Nanobody design against a post-transcriptional regulator from Erysipelotrichaceae

A tyrosine on one of the target's helices is the landmark of this site, with side chains from the starting nanobody's CDR1 and CDR2 gathered around its ring. The target is a post-transcriptional regulator from Erysipelotrichaceae, possibly a single domain of it.

Target sequence: MNQENIVNDKDVRLALTLKTSQLKREQIKNLTYQQVVKTMKEFVWKQKTVRHVHDAINDIMSLQAATVVAYLSYCAIEKGSSMGLDKIEGVMRGDLDE

Starting nanobody (VHH): QVQLQESGGGLVQPGGSLRLSCSASGSTPDIFLIGWYRQALGKQRELVANIMTDMPAKYIDSVKGRFTISRDNAKNMVYLQMNSLKPEDTAVYFCNAYRKNSRNISEVYSYWGQGTQVTVSS

Predicted complex (target, then binder):
């Protein structure tokens, strides 16, 4: 199973949903499901072949907010969003942003 | 453990150029995302440019076409070529790097350099 197929597995999608909800509640207020999916595919799994559902779920359940913030700092420049950029920079520096 | 050290800052006239360097030492090169931030006096630190492994470099709009980030993985060096410098580019420039945890690739460690001063004035 390759990385494109692994995120379509129903158990992997559940893990992604639960992790998104956890991180959104605890640390990253405006986090979306797609941001978590992209963090896994484009950052965490960029240089790893994920062959098995249990490996994918382990990686997802181990996902840390700092990893998502690192990826979003890269995305924020690409998106050009001033609000998203300000919040990401504040979170990265530990500042509470207005 | 990674240590970052910036160099190449200085005083330059408007329209001039500087090349900043960021030397990474410590861990093997598992740095995945590295970038440059700047902090002007009395302002918050802002992202300027970054580069992720195997991805295009990215820049904030105010420096596009003037600044170029590049990486030499063999030397563990990252550069910021700064051309057509303006007084508003005056700031302390910081290197920042994210390294993946080799045992848990869903975790990262973040590192900052000490900063290098860039002053653009006539």
């Amino acid at each position: 199973m390759n990385q494109e197929n692994i995120v379509n597995d129903k158990d992997v999608r559940l893990a992604l949903t639960l992790k998104t909800s956890q991180l959104k509640r605890e640390q990253i207020k405006n986090l979306t499901y797609q941001q978590v999916v992209k963090t896994m595919k484009e950052f965490v799994w960029k240089q790893k072949t994920v062959r098995h559902v249990h490996d994918a779920i382990n990686d997802i359940m181990s996902l840390q907010a700092a990893t998502v913030v690192a990826y979003l700092s890269y995305c924020a420049i690409e998106k050009g969003s001033s609000m998203g950029l300000d919040k990401i920079e504040g979170v990265m520096r530990g500042d509470l942003d207005e | 453990q990674v240590q970052l050290q910036e160099s190449g800052g200085g005083l330059v006239q408007p329209g001039g150029s500087l090349r900043l360097s960021c030397s990474a030492s410590g861990s093997t090169p598992d740095i995945f995302l590295i970038g440059w931030y700047r902090q002007a006096l009395g302002k918050q630190r802002e992202l300027v440019a970054n580069i992720m492994t195997d991805m295009p470099a990215k820049y904030i709009d105010s420096v596009k076409g003037r600044f170029t980030i590049s990486r030499d993985n063999a030397k563990n060096m990252v550069y910021l070529q700064m051309n057509s410098l303006k007084p508003e580019d005056t700031a302390v420039y910081f290197c920042n790097a994210y390294r993946k945890n080799s045992r848990n690739i869903s975790e990262v460690y973040s590192y900052w350099g000490q900063g290098t001063q860039v002053t653009v004035s006539s």

Numbering is sequential along each chain and follows no antibody scheme. All structures and binding outcomes here are computational estimates, and none has been measured.

That tyrosine is target Y74, which lies with A70, S73, I77 and E78 along a helical surface. The binder's CDR3 covers the neighbouring target stretch from D59 to T67, and all three CDRs meet at target F43. Each mutant is built on the best design so far and compared with it.

1. With K58->H + Y98->P, predicted affinity falls, and the starting design stays. Binder H58 trades the lysine's salt bridge to target E78 for hydrogen bonds to Y74 and E78. Binder P98 keeps target A70 but loses M92. The pose shifts, and binder K100 lets go of target F43. Proline may distort the base of CDR3, though its effect cannot be separated from the histidine's.

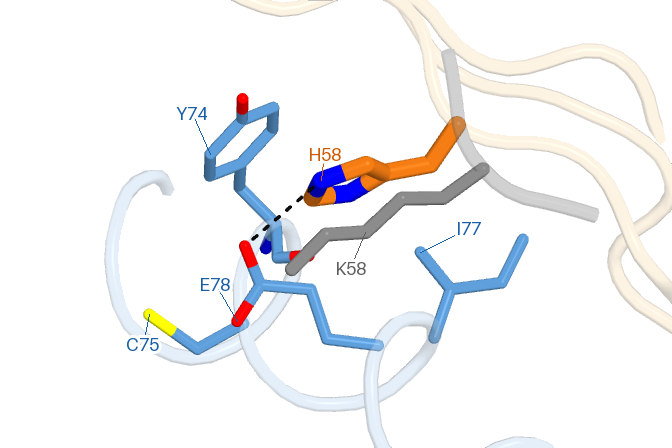
Binder K58->H beside target Y74, I77 and E78, with the old side chain gray, the new one orange and target residues blue. These views use one predicted model apiece and draw its polar contacts as dashes; a bond that most other predictions lack is treated as absent in the text.

2. Predicted affinity rises with D30->N + F32->P + K58->R, and all three substitutions are carried forward. Binder position 30 has no stable contact before or after. Binder P32 still rests on target F43 but gives up K46, while binder R58 repeats the lysine's packing on target Y74, I77 and E78, along with its salt bridge. These contacts do not explain the gain.

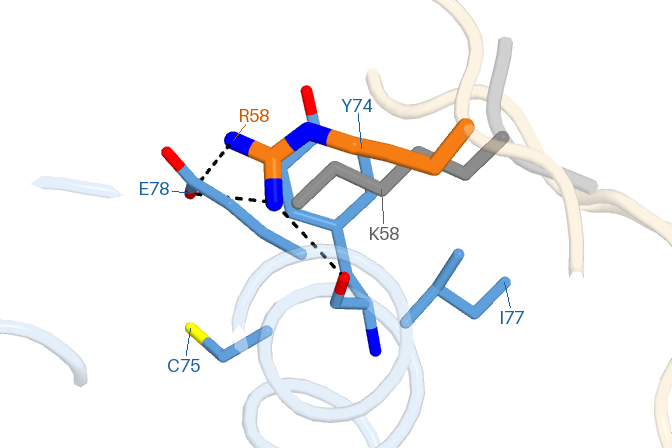
Binder K58->R beside target Y74, I77 and E78.

3. K100->E + I105->A makes predicted affinity fall, so mutant 2 remains the best design so far. Binder K100 lies against target F43 and hydrogen-bonds to the backbone of F43 and V44, whereas the glutamate only meets target Q47. A carboxylate cannot donate hydrogen bonds to backbone carbonyls as lysine can. The small binder A105 also loses target V44 and D59, keeping only K48, so either change could be costly.

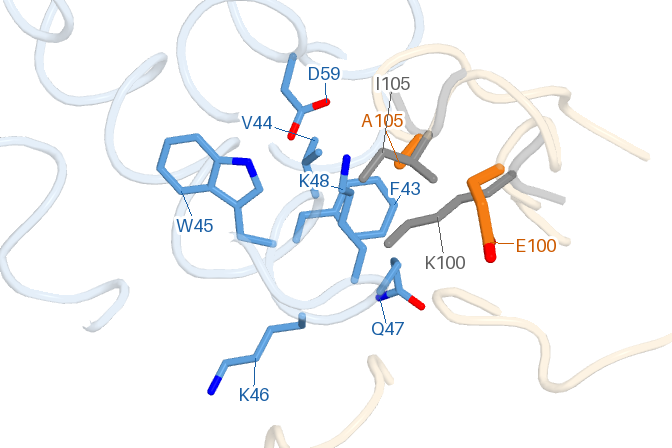
Binder K100->E and I105->A with target F43, V44, Q47, K48 and D59.

4. For T53->N + Y98->R + I105->L, predicted affinity falls sharply. Beforehand, binder T53 only grazes target K46 and Q47, binder Y98 covers target A70, and binder I105 sits against target V44, K48 and D59. The mutant cannot be placed reliably on the target, so there are no new contacts to explain the loss.

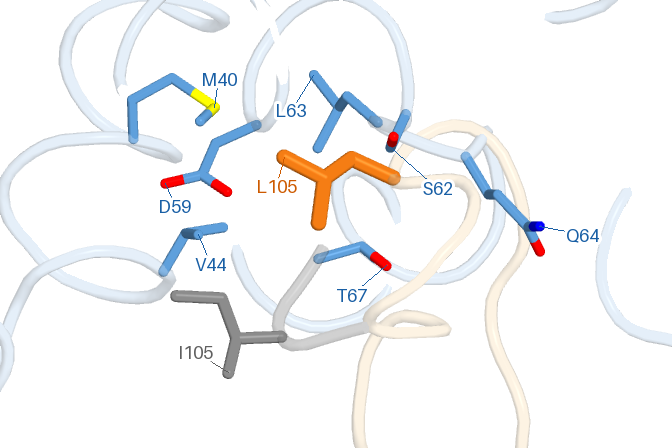
Binder I105->L, with the mutant laid onto the earlier design's pose, near target V44, D59, S62 and L63.

5. M52->Y + D54->N + K100->G brings a large fall in predicted affinity. In the best design so far, binder M52 spans target F43 and Y74, while binder D54 hardly reaches target K46. No dependable model of the new complex emerges. Glycine removes the lysine side chain that bonds to the target backbone, and tyrosine may fit between the two rings less easily than flexible methionine.

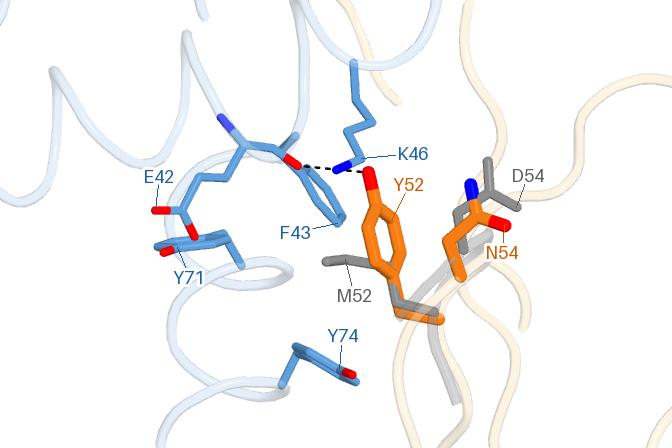
Binder M52->Y and D54->N near target F43, K46, Y71 and Y74.

6. Predicted affinity falls with L33->Y + Y98->L + V108->N. Binder Y33 keeps target A70 but loses F43 and Y74. Binder L98 extends from target A70 onto F43, A66 and T67, the patch that binder V108 covers and the asparagine largely vacates. Binder K100 also loses its hold on target F43 and V44. New contacts from binder E107 to target S62 and binder W112 to target M92 apparently do not compensate.

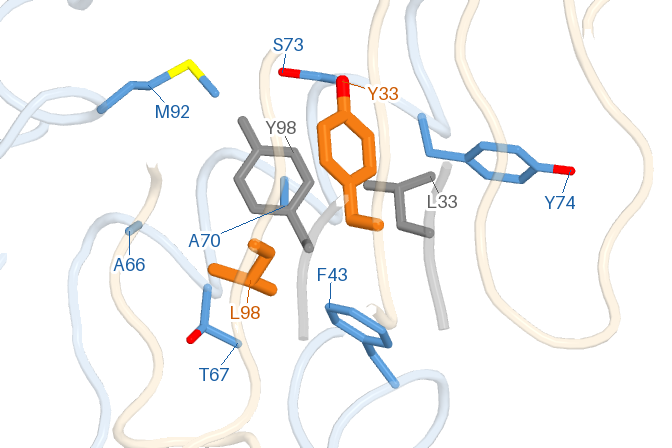
Binder L33->Y and Y98->L with target F43, A66, T67, A70 and Y74.

7. With D54->N + M55->G + V108->T, predicted affinity falls steeply. Binder position 54 stays at the fringe of target K46, and binder G55 gives up the methionine's packing on target Y74. Binder T108 gains hydrogen bonds to target T67 but loses F43 and A66. A likely reading is that the added polar bonds are worth less than the lost nonpolar cover.

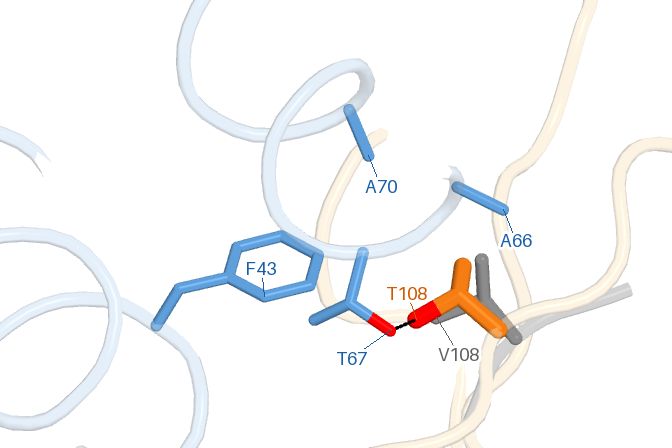
Binder V108->T beside target F43, A66, T67 and A70.

8. L33->M + N50->Y leads to a large fall in predicted affinity. Before the change, binder L33 touches target F43, A70 and Y74, and binder N50 hydrogen-bonds to the backbone of target S73 while lying against Y74. The mutant's placement is too uncertain to read. Tyrosine may be too bulky for the asparagine's niche, but the methionine could also contribute.

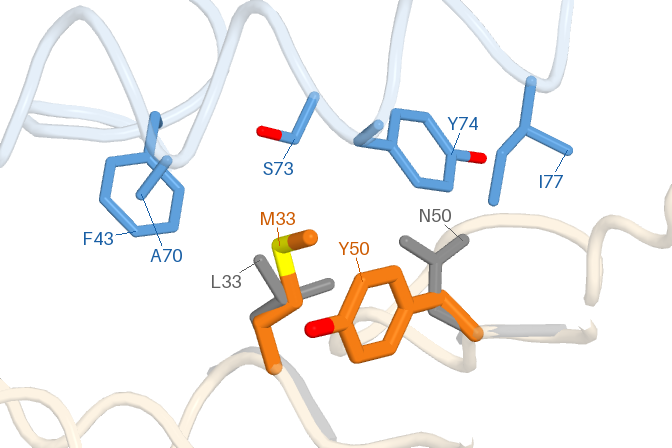
Binder L33->M and N50->Y near target F43, A70, S73 and Y74.

9. With P32->E + Y59->H, predicted affinity rises, and this mutant becomes the best design so far. Binder E32 keeps the contact with target F43 and adds a hydrogen bond to Q47. Hydrogen bonds also appear from the backbone of binder T53 to target K46, and from binder K100 to target Q47. Binder H59, like the tyrosine, only skims target I77. This suggests a better polar fit to the target's K46 and Q47 loop, though neither substitution is tested alone.

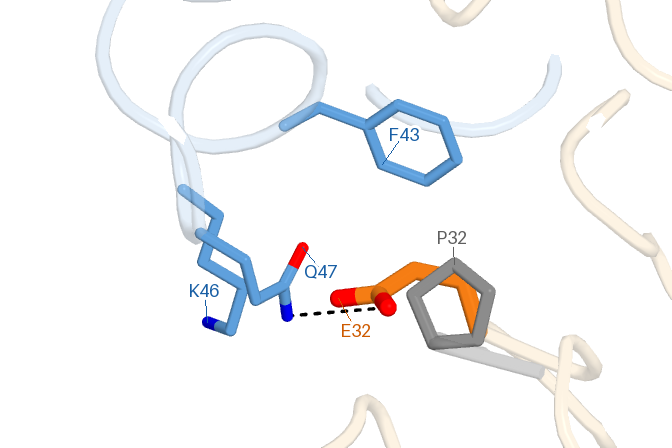
Binder P32->E beside target F43, K46 and Q47.

10. Predicted affinity falls a long way with M55->G + S106->G. Binder G55 loses target Y74. Binder G106 retains its backbone hydrogen bonds to target Q64 and T67, but lacks the serine's bond to the backbone of target D59 and its packing on S62 and L63. The links from binder T53 to target K46, binder K100 to target Q47 and binder V108 to target F43 also go, despite some gains elsewhere. The glycines may loosen their loops as well as removing contacts.

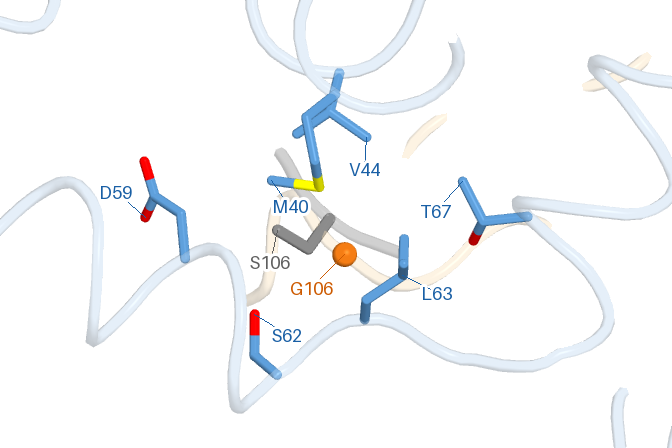
Binder S106->G with target D59, S62, L63 and T67.

11. E32->D + R58->N leaves predicted affinity about the same, and mutant 9 is kept. The shorter binder D32 still meets target F43 but misses Q47, and binder T53 loses its bond to target K46. Binder N58 gives up the salt bridge with target E78, yet stays on Y74 and I77 and bonds to the Y74 backbone. The salt bridge and the lost loop bonds therefore seem dispensable in this combination.

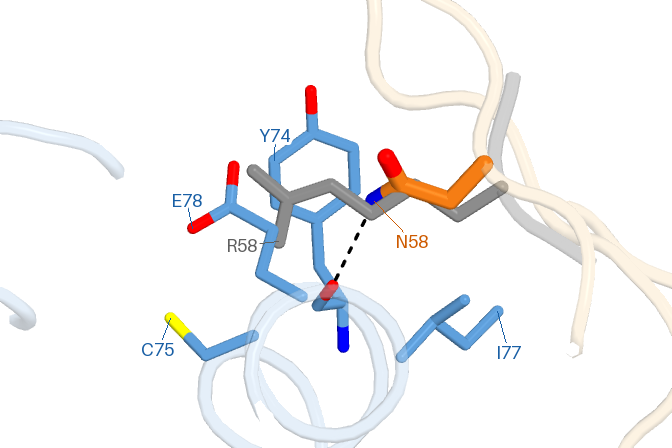
Binder R58->N beside target Y74, I77 and E78.

12. After Y98->I + E107->K, predicted affinity is essentially unchanged, and neither substitution is retained. Binder I98 keeps target A70 and adds M92. Binder K107 lies against target Q64 as the glutamate does, while binder R58 loses its packing on target E78. Unless opposing effects cancel, neither a ring at binder position 98 nor a negative charge at 107 appears necessary.

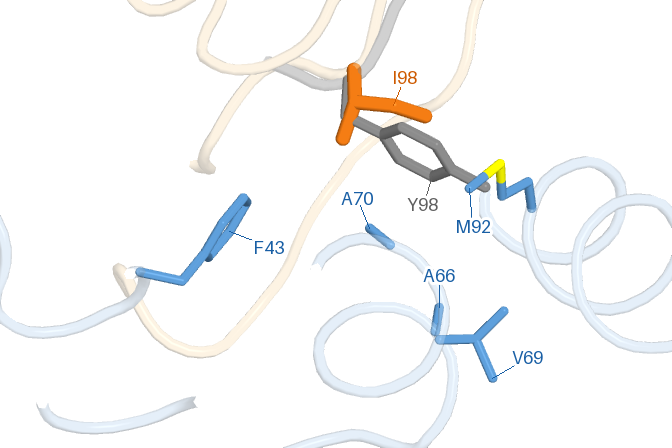
Binder Y98->I near target A66, V69, A70 and M92.

13. E32->N + I105->L gives a fall in predicted affinity. Binder N32 stays on target F43 without bonding to Q47, and the bond from binder T53 to target K46 disappears. Binder L105 keeps target K48 but loses V44. Mutant 11 sheds the same hydrogen bonds at no clear cost, which hints that leucine's different branching is the problem here.

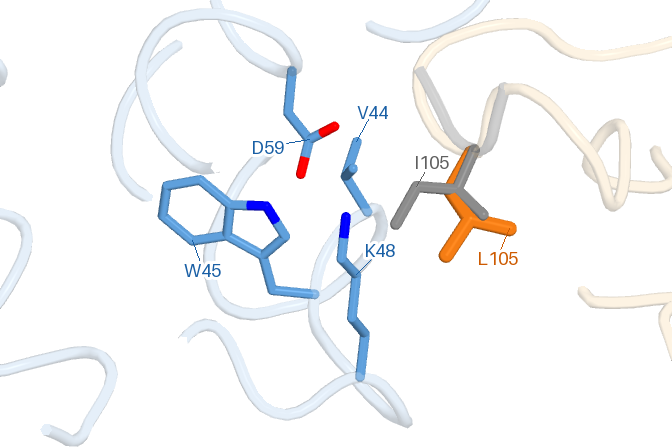
Binder I105->L beside target V44, W45, K48 and D59.

14. Predicted affinity falls for N50->L + S106->G + E107->T. Binder L50 touches target S73 and Y74, but its side chain cannot make the asparagine's hydrogen bond. Binder G106 and T107 lose the hydrogen bonds and packing along the target's D59 to T67 stretch. The pose shifts, with binder L33 moving from target Y74 to F43 and binder Y98 reaching target A66 and T67. The lost polar anchors probably help set the nanobody's position.

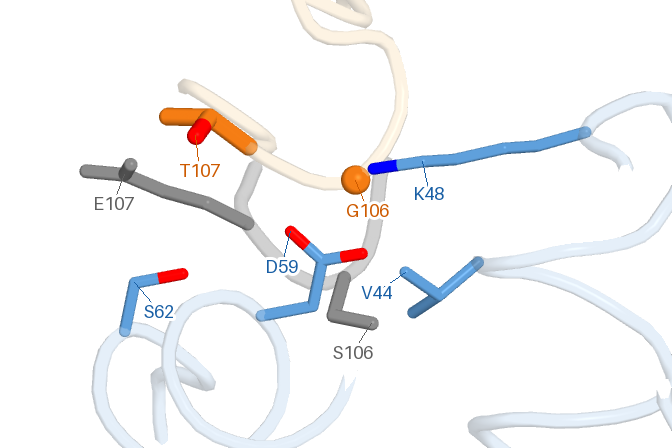
Binder S106->G and E107->T, with the old binder laid onto the new pose, near target V44, K48, D59 and S62.

15. With L33->Y + Y98->N + I105->L, predicted affinity falls sharply. Binder Y33 exchanges target A70 for S73 while keeping Y74, binder N98 stays on target A70, and binder L105 again misses target V44. Hydrogen bonds from binder E32 to target Q47 and binder K100 to target V44 vanish, although binder V108 gains a backbone bond to target T67. Several small misfits may be adding up.

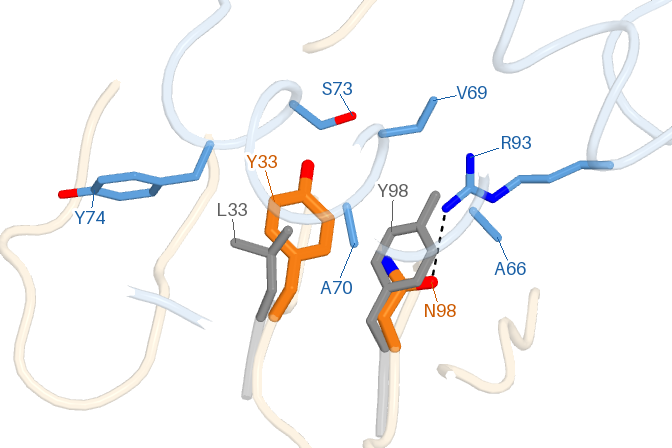
Binder L33->Y and Y98->N with target A66, A70, S73 and Y74.

16. M55->F + I105->R makes predicted affinity fall. Binder F55 keeps target Y74 and adds E42 and K46. Binder R105 lies against target V44, W45 and D59, bonds to the K48 backbone and forms a salt bridge with D59. These richer contacts do not account for the result, though the cost of burying a charge or fitting larger side chains might.

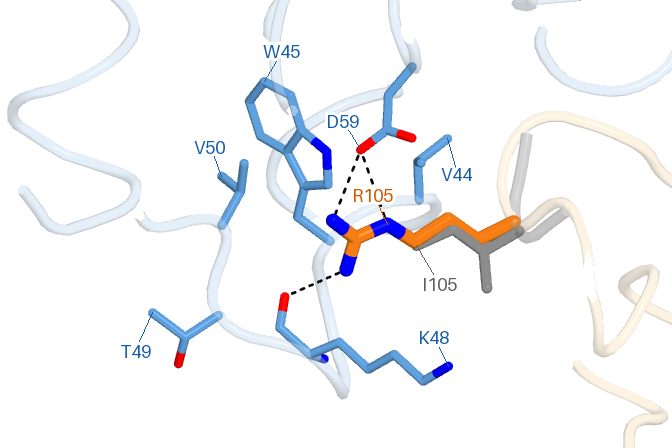
Binder I105->R beside target V44, W45, K48 and D59.

17. For R58->Y + K100->Y + I105->W, the fall in predicted affinity is large. Aromatic rings replace the binder residues that pair with target E78, bond to target F43, V44 and Q47, and fit against target V44 and K48. No trustworthy pose results, so crowding and lost polar bonds are only possible causes.

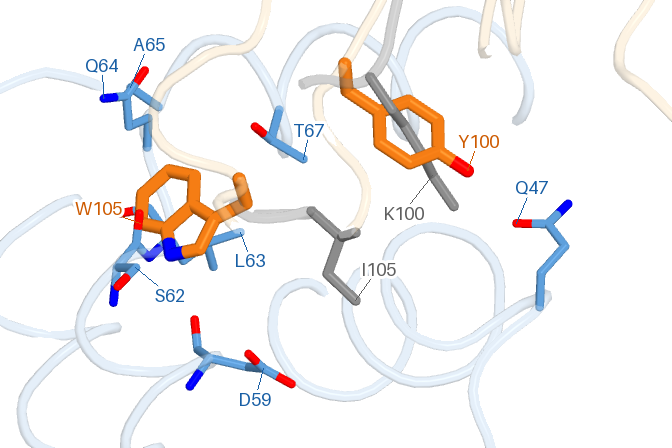
Binder K100->Y and I105->W, with the mutant laid onto the earlier design's pose, near target Q47, D59, S62 and Q64.

The best design overall is mutant 9, which differs from the start by D30->N + F32->E + K58->R + Y59->H. Its predicted affinity is far higher than the starting design's, and its interface is modelled with confidence.

Final sequence: QVQLQESGGGLVQPGGSLRLSCSASGSTPNIELIGWYRQALGKQRELVANIMTDMPARHIDSVKGRFTISRDNAKNMVYLQMNSLKPEDTAVYFCNAYRKNSRNISEVYSYWGQGTQVTVSS

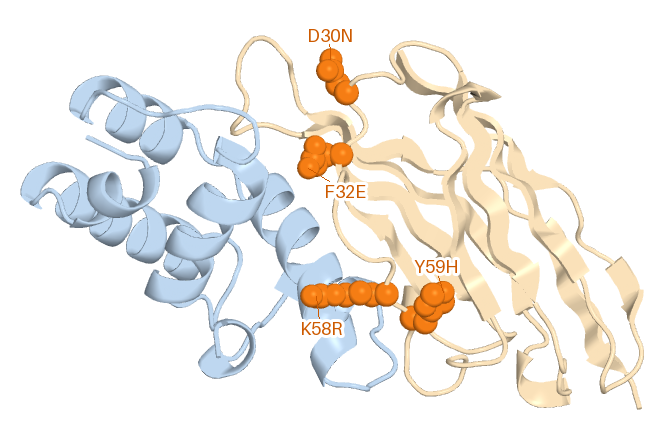
The whole final complex, with the target pale blue, the binder pale orange and side chains that differ from the start as orange spheres.

The predictions favor a binder that covers the target's F43, A70 and Y74 with medium-sized nonpolar side chains, as binder L33, M52, M55 and V108 do. Against target V44 and K48 they favor isoleucine at binder position 105, since every mutant with alanine, leucine, arginine or tryptophan there fares worse. The framework extends the modelled interface, with binder L47 and I60 on target I77, binder Y37 on target L85, and binder Q44 bonded to target D86. All substitutions come in groups, so each preference is an inference.

Around this packing, the predictions favor side chains that donate hydrogen bonds to the target's backbone: binder N50 to target S73, binder K100 to target F43 and V44, and binder S106 to target D59. Glutamate at binder position 32 and arginine at 58 suit the polar edges, though aspartate and asparagine together do about as well, as does isoleucine at 98 paired with lysine at 107. The predictions argue against glycine at binder positions 55, 100 or 106, aromatic rings at 33, 50, 52, 55, 100 or 105, polar replacements at 108, and proline at 98.